Engineer: The target is a DUF596 domain-containing protein from Pasteurellaceae.

Target sequence: MLKLNYEYVISESKFKNINAIYFSLQEELCSNGVSDYDILKSEFIKFIRYIVNSKIAVIEFRTWVDIHEQLDNSDLETQLSYIYKSFPTEYDENVPEKDIDNLWWYTECPVDVGWLKDDGEYWFS

Starting minibinder sequence: MSEHYDQLKKILKRVESMGNEDLSAQARSLIAQFEALEKNQPDDEALLKEAKEKAIAFFFEVLAVLRAAN

The two are predicted to dock like this:
Amino acid sequence: MLKLNYEYVISESKFKNINAIYFSLQEELCSNGVSDYDILKSEFIKFIRYIVNSKIAVIEFRTWVDIHEQLDNSDLETQLSYIYKSFPTEYDENVPEKDIDNLWWYTECPVDVGWLKDDGEYWFS
Amino acid sequence: MSEHYDQLKKILKRVESMGNEDLSAQARSLIAQFEALEKNQPDDEALLKEAKEKAIAFFFEVLAVLRAAN
Repeated sequence: MLKLNYEYVISESKFKNINAIYFSLQEELCSNGVSDYDILKSEFIKFIRYIVNSKIAVIEFRTWVDIHEQLDNSDLETQLSYIYKSFPTEYDENVPEKDIDNLWWYTECPVDVGWLKDDGEYWFS
Repeated sequence: MSEHYDQLKKILKRVESMGNEDLSAQARSLIAQFEALEKNQPDDEALLKEAKEKAIAFFFEVLAVLRAAN
């Protein structure tokens, strides 16, 4: 059974851009001998669900997503399904839109994370 | 110490090393802006956010250049 240290992932990714979550989870999976891209995508979604349900973060859809207002008003599972589908089906470092280790998080990723601060406001990267 | 933008700066450094001199110069300038803000005005969230938005706009430019190079 795969057990990821969510407290570690939070400590490594909190108050950073959403890609830090992905890379922290990748590090955790790798330390457990797992490098499967489909598993990493699934674990990313599970972690986002966790931090939103735990009320330590919120998500917002980027304004370049045509239906961002509709998505922001949707339930969490609808939002998460959209995010999951936005991942490229395969990693390809030679196609900028599929290079998920690089620009993708800033140009293609449909969502941003807002981390709850001590003053009750959210920190967006 | 500000680690908030470490990943963004790593990506800027990758762009700097791509061999396109115009993009490299812009990446270098953005890195310098971030480092100066982090050193001199680390608590000015508005200035840091503005610098981040400039970097994101630049990343869209990089993407456009990469697509056009075919």

Analyst: Every structure and outcome here is a prediction, with no affinity measurement behind it.

Engineer: The first variant makes E45K and F60L in the binder's helix 3. Glu45 forms a salt bridge with target Lys117, and Phe60 rests on target Thr107. How does it fare?

Analyst: It is far inferior to the start by the score, and no reliable pose emerges. Lysine may repel Lys117, and leucine may cover Thr107 less well, but the two effects can't be separated.

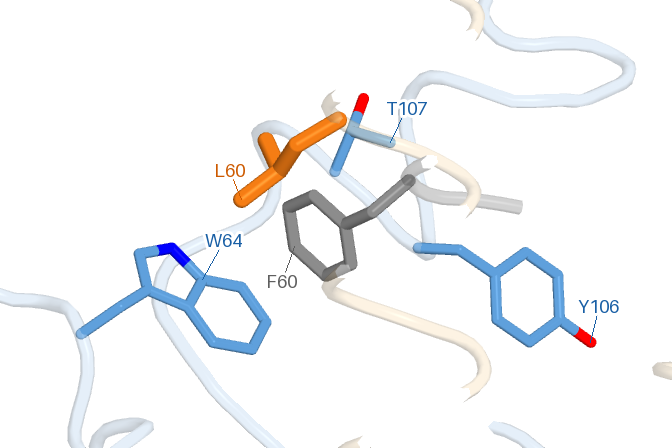
F60L near target Trp64, Tyr106 and Thr107, with the old side chain gray, the new one orange and target residues blue. Only one of the repeated predictions is pictured each time, with dashes for its possible hydrogen bonds; a bond that most other predictions lack is treated as absent in the text.

Engineer: What about E3M with F59E? Binder Glu3 grazes target Lys16, while Phe59 lies against the target's Leu103 and Tyr106.

Analyst: By the score, that pair is far inferior, and the binder's placement becomes uncertain. Burying a charge against leucine and tyrosine is a plausible cost, though E3M may contribute.

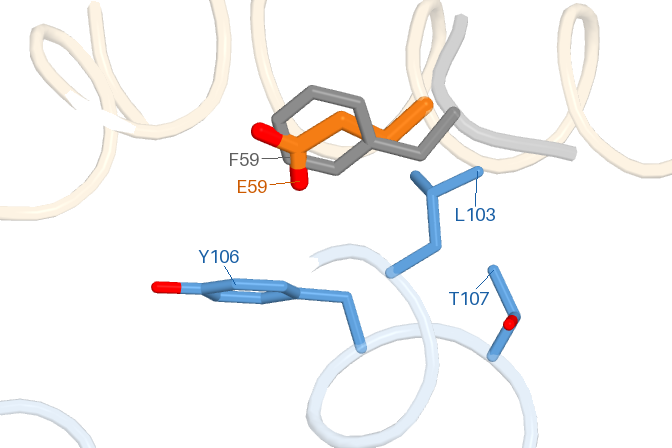
F59E beside target Leu103, Tyr106 and Thr107.

Engineer: And F60D alone, replacing the ring on target Thr107?

Analyst: It is far inferior by the score, with no dependable pose. Aspartate is short and costly to strip of water, so this position probably needs nonpolar bulk.

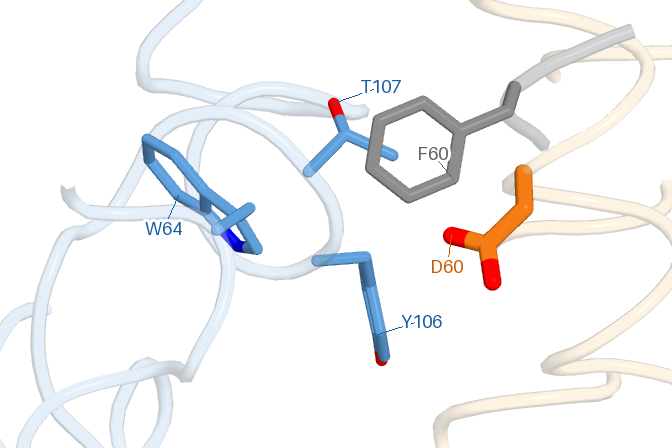
F60D with target Trp64, Tyr106 and Thr107.

Engineer: In helix 1, binder Leu8 touches target Tyr106. What does L8I do?

Analyst: The variant is inferior by a wide margin, and its docking is unresolved. Isoleucine matches leucine in size but branches nearer the backbone, which may disturb the helix or its fit against the tyrosine.

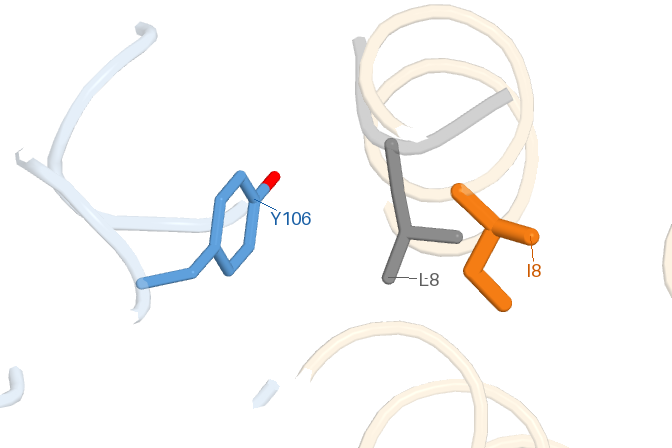
L8I near target Tyr106, with the variant overlaid on the earlier pose.

Engineer: Suppose E3M comes with R67G. Binder Glu3 brushes target Lys16, and Arg67, in helix 3, lies against target Glu97 and forms a salt bridge with it.

Analyst: The score rates that far inferior, so the start remains the current lead. No clear pose is predicted. Glycine removes the charge pair and tends to loosen helices, but neither edit is tested alone.

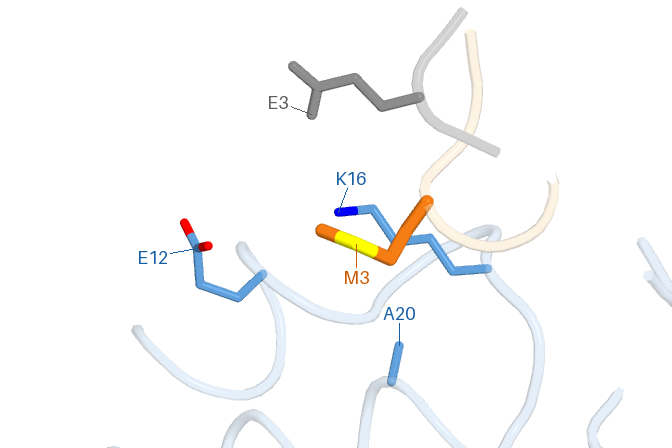
E3M overlaid on the earlier pose, near target Glu12, Lys16 and Ala20.

Engineer: Binder Ile56, in helix 3, also meets target Tyr106. How does I56V compare?

Analyst: It is far superior by the score and becomes the current lead. Valine keeps the Tyr106 contact, and binder Arg67 gains a salt bridge with target Glu108. Having one less carbon may let the helix settle more comfortably against the target.

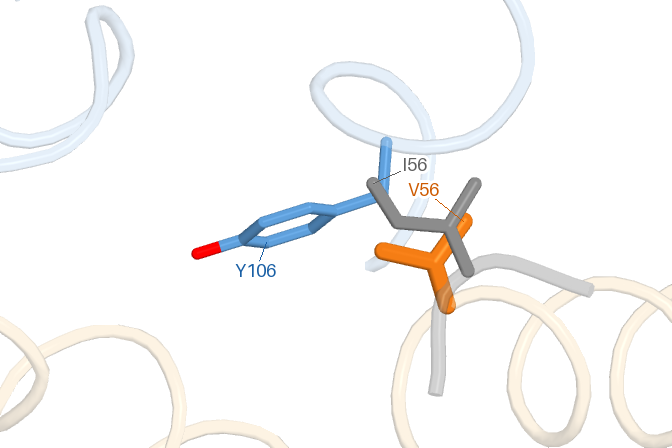
I56V beside target Tyr106.

Engineer: With Val56 carried forward, what about N70Q? Asn70, at the binder's tail, just reaches target Pro96.

Analyst: The two designs are about level by the score, so Asn70 stays. Glutamine skims target Asn94, Val95 and Pro96, apparently too lightly to matter.

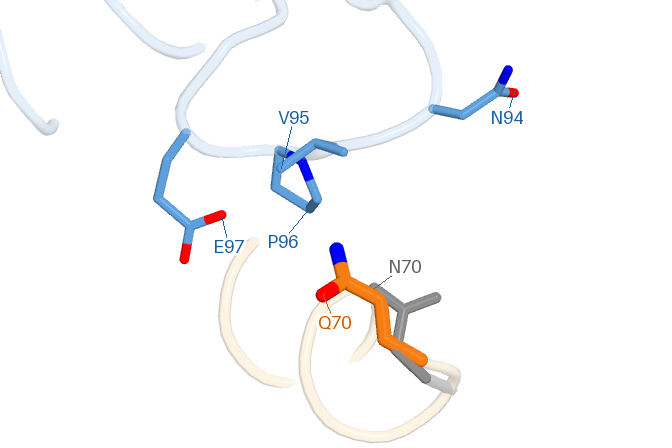
N70Q with target Asn94, Val95, Pro96 and Glu97.

Engineer: And that same tail edit together with A64K? Binder Ala64, in helix 3, has no lasting contact with the target.

Analyst: This variant is far inferior by the score and can't be placed reliably. Since N70Q alone is neutral, A64K is the likely cause. The contacts don't say why, though a long, charged side chain might disrupt the binder's own packing.

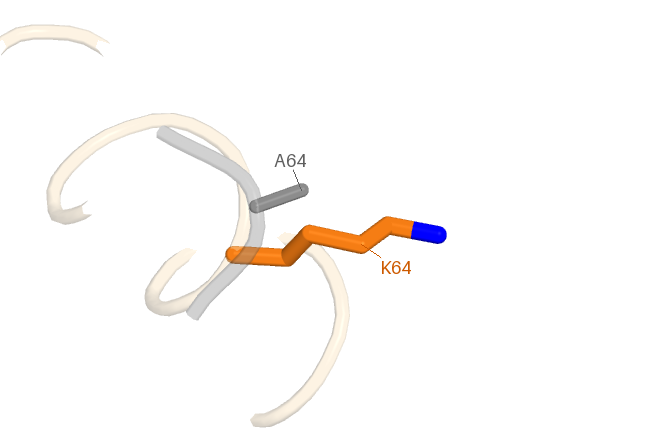
A64K overlaid on the earlier pose, with no target residue close enough to draw.

Engineer: Next come R14T and L63R. Binder Arg14, in helix 1, hydrogen-bonds to the backbone of target Asp101, and Leu63, in helix 3, sits against target Pro96 and Thr107.

Analyst: Together they are far inferior by the score. Thr14 makes no stable contact, while Arg63 touches target Thr107 and forms salt bridges with Glu97 and Glu108. The pose shifts: binder Glu3 engages target Lys16 and Asn17, and binder His4 leaves target Phe15 and Trp123 for Tyr106. The new charge pairs may not repay the lost hydrogen bonds and nonpolar packing.

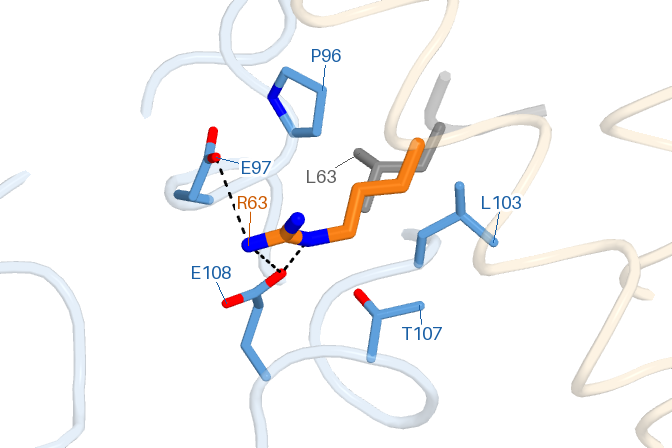
L63R among target Pro96, Glu97, Leu103, Thr107 and Glu108.

Engineer: What of H4W with K39R? Binder His4, in helix 1, contacts target Phe15 and Trp123 and hydrogen-bonds to the Phe15 backbone. Lys39, in helix 2, makes no consistent target contact.

Analyst: The pair is superior by the score, and both edits join the current lead. In a shifted pose, Trp4 lies on target Tyr106 and hydrogen-bonds to target Ser125, while binder Glu3 engages target Lys16 and Asn17. Binder Asp6 and Gln7 release target Lys16 and Phe23, respectively. Arg39 stays off the interface, so tryptophan's broad ring and hydrogen-bond donor are the likelier cause, though no variant isolates that edit.

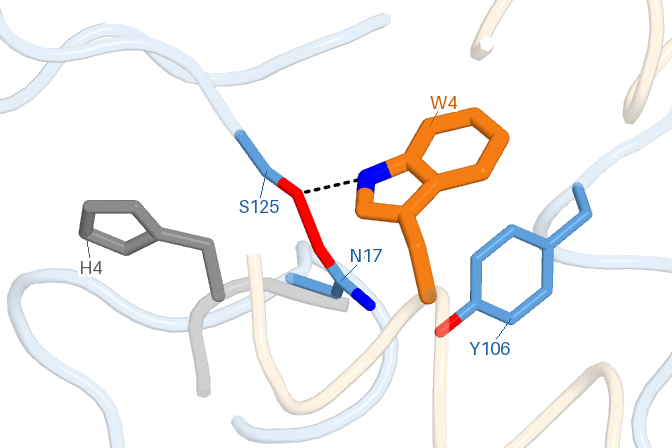
H4W near target Asn17, Tyr106 and Ser125, with the old binder overlaid on the new pose.

Engineer: From there, how do R14V and L66M do? Binder Arg14 now has no regular target partner, and Leu66, in helix 3, touches target Ile100.

Analyst: By the score, the result is far inferior. Neither new residue holds a target contact, and binder Phe60 loses its packing against target Trp64. Flexible methionine may fit Ile100 poorly, or valine may weaken helix 1.

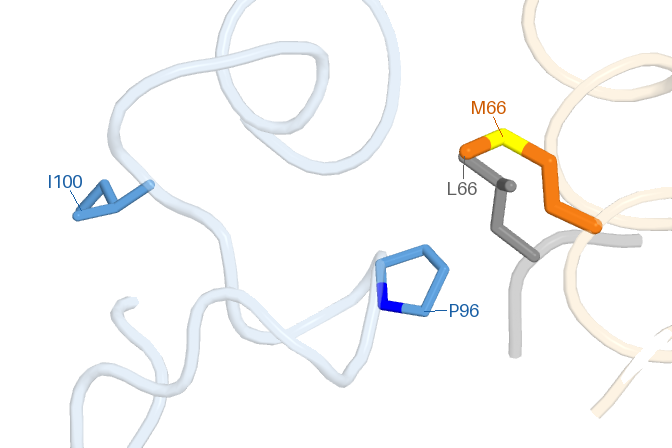
L66M beside target Pro96 and Ile100.

Engineer: Binder Glu3 now rests against target Lys16 and Asn17, with a hydrogen bond to the Asn17 backbone. What happens with E3R?

Analyst: It proves far inferior by the score. Arginine only brushes target Asn19 and Tyr106, and binder Trp4 loses its hydrogen bond to target Ser125. A positive charge near Lys16 probably unsettles this end of helix 1.

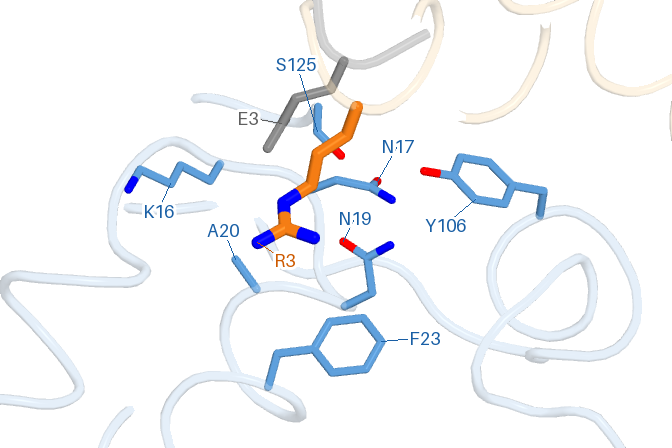
E3R with target residues including Lys16, Asn17, Asn19, Tyr106 and Ser125.

Engineer: And F59V, where the binder's ring meets target Leu103 and Tyr106?

Analyst: That is far inferior by the score, leaving no trustworthy pose. Valine is nonpolar too, which suggests the site needs phenylalanine's reach or flat face as well.

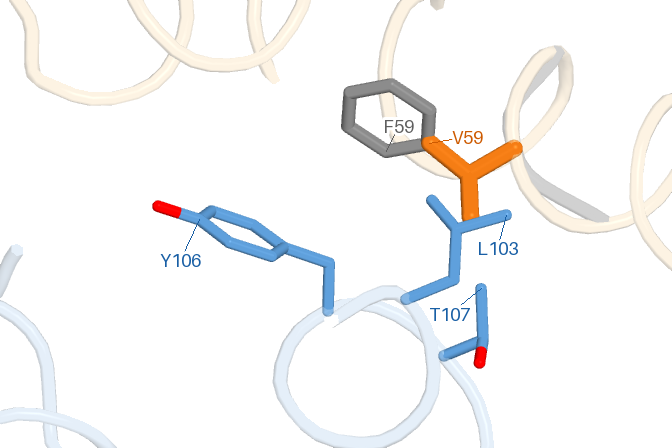
F59V overlaid on the earlier pose, with target Leu103, Tyr106 and Thr107.

Engineer: Binder Ile11, in helix 1, leans on target Leu103. How about I11K?

Analyst: The score marks it as far inferior, and the binding mode is unclear. Lysine likely brings a charge into a nonpolar contact where little can compensate for it.

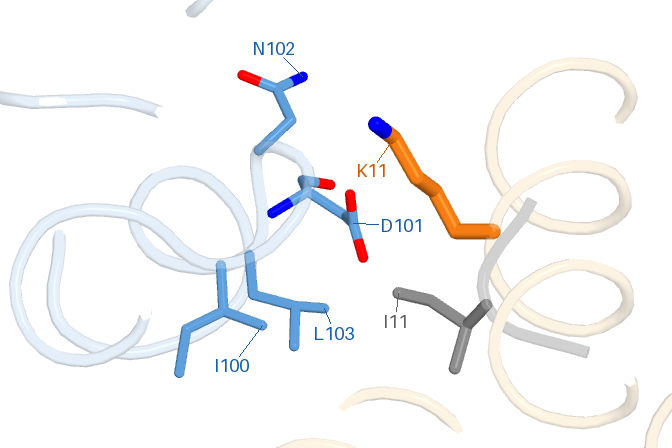
I11K overlaid on the earlier pose, near target Ile100, Asp101, Asn102 and Leu103.

Engineer: In the current lead, Asn70 sits against target Pro96. What does N70V give?

Analyst: A far inferior variant by the score. Valine doesn't maintain any target contact. Since glutamine is tolerated in the earlier lead, the tail may prefer a polar side chain, but that small lost contact hardly explains so large a drop.

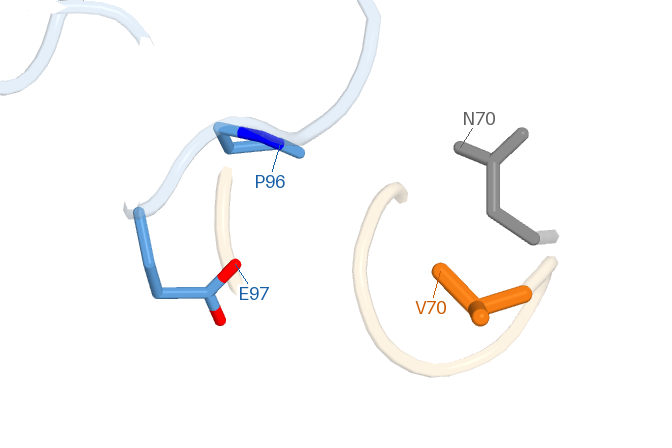
N70V beside target Pro96 and Glu97.

Engineer: Consider I11T with V56I. Binder Ile11 contacts target Leu103, and Val56 now contacts target Trp64.

Analyst: The combination is far inferior by the score. Thr11 moves to target Tyr106, while Ile56 keeps Trp64. Binder Trp4 trades Tyr106 for target Trp123, binder Leu8 picks up Tyr106, and binder Glu3 loses target Asn17. Restoring isoleucine undoes an earlier gain, and threonine offers less nonpolar surface, so either could be responsible.

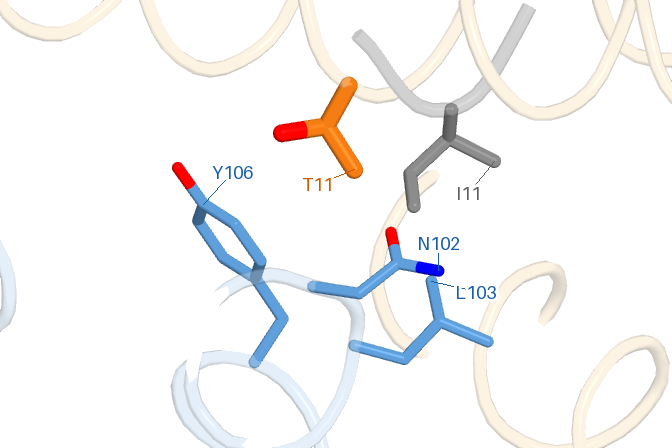
I11T near target Asn102, Leu103 and Tyr106, with the old binder overlaid on the new pose.

Engineer: What about F59I with L63N? Binder Phe59 covers target Leu103 and Tyr106, and Leu63 now meets target Ile100 and Glu108.

Analyst: By the score they are inferior by a large margin, with no convincing pose. Both edits take nonpolar surface from the binding face of helix 3, a likely cost that can't be assigned to just one.

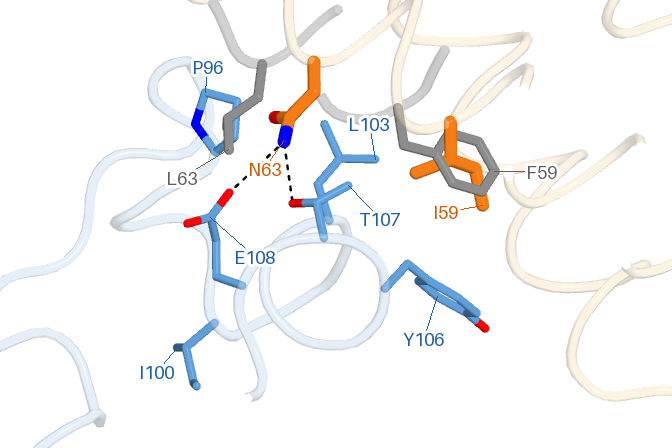
L63N and F59I among target Pro96, Ile100, Leu103, Tyr106, Thr107 and Glu108.

Engineer: Binder Gln7, in helix 1, lies against target Tyr106. How does Q7A fare?

Analyst: It is far inferior by the score. Alanine still touches Tyr106, so the contacts offer no clear explanation. Glutamine may simply cover more of the ring.

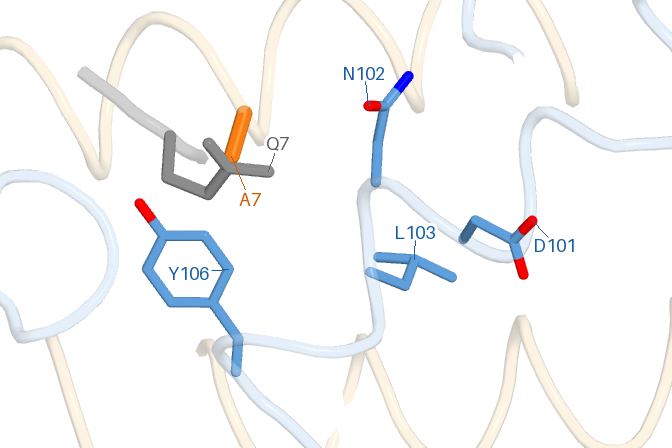
Q7A with target Asp101, Asn102, Leu103 and Tyr106.

Engineer: And K10R? Binder Lys10, in the same helix, makes glancing contact with target Asn102.

Analyst: The variant is inferior by the score, so Lys10 stays. Arginine keeps both the charge and the faint contact, leaving the decline unexplained.

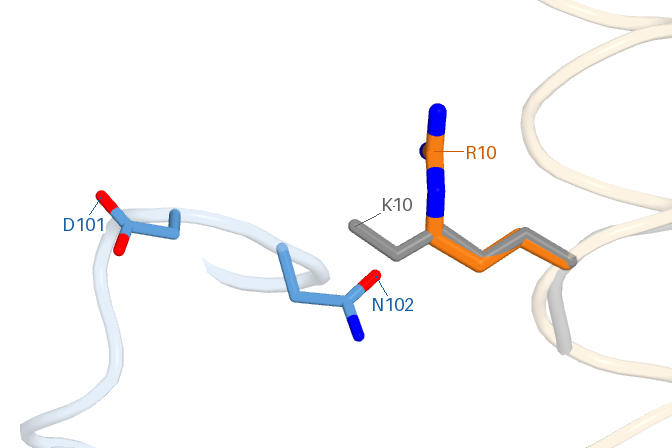
K10R beside target Asp101 and Asn102.

Engineer: Which design is best overall?

Analyst: The current lead, carrying H4W, K39R and I56V. It is far superior to the start by the score, and its interface is predicted with confidence.

Final sequence: MSEWYDQLKKILKRVESMGNEDLSAQARSLIAQFEALERNQPDDEALLKEAKEKAVAFFFEVLAVLRAAN

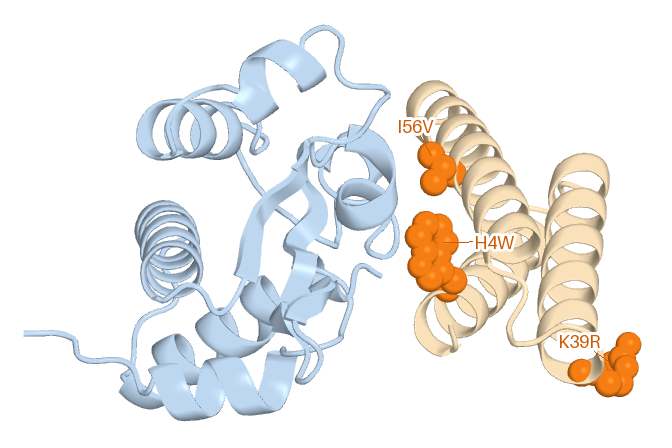
The final complex, with the target pale blue, the binder pale orange and side chains that differ from the start as orange spheres.

Engineer: So what does this target want from a binder?

Analyst: The predictions favor a closely fitted nonpolar face on helix 3. That means aromatic Phe59 on target Leu103 and Tyr106, aromatic Phe60 on target Trp64 and Thr107, and leucines at 63 and 66 on target Ile100. At binder position 56, the smaller valine is preferred to isoleucine.

On helix 1, they favor nonpolar Ile11 against target Leu103, leucine at 8, and both Trp4 and Gln7 against target Tyr106, with the tryptophan also hydrogen-bonding to target Ser125. Polar binder residues suit the edges: acidic Glu3 by target Lys16 and Asn17, basic Arg67 by target Glu97 and Glu108, and Asn70 by target Pro96.

They disfavor shrinking either phenylalanine, putting charges into the nonpolar face or at binder position 64, reversing Glu3's charge, trimming Gln7 and ending on valine. The preferences at binder positions 4, 63, 64, 66 and 67 rest on paired edits, so they are less certain.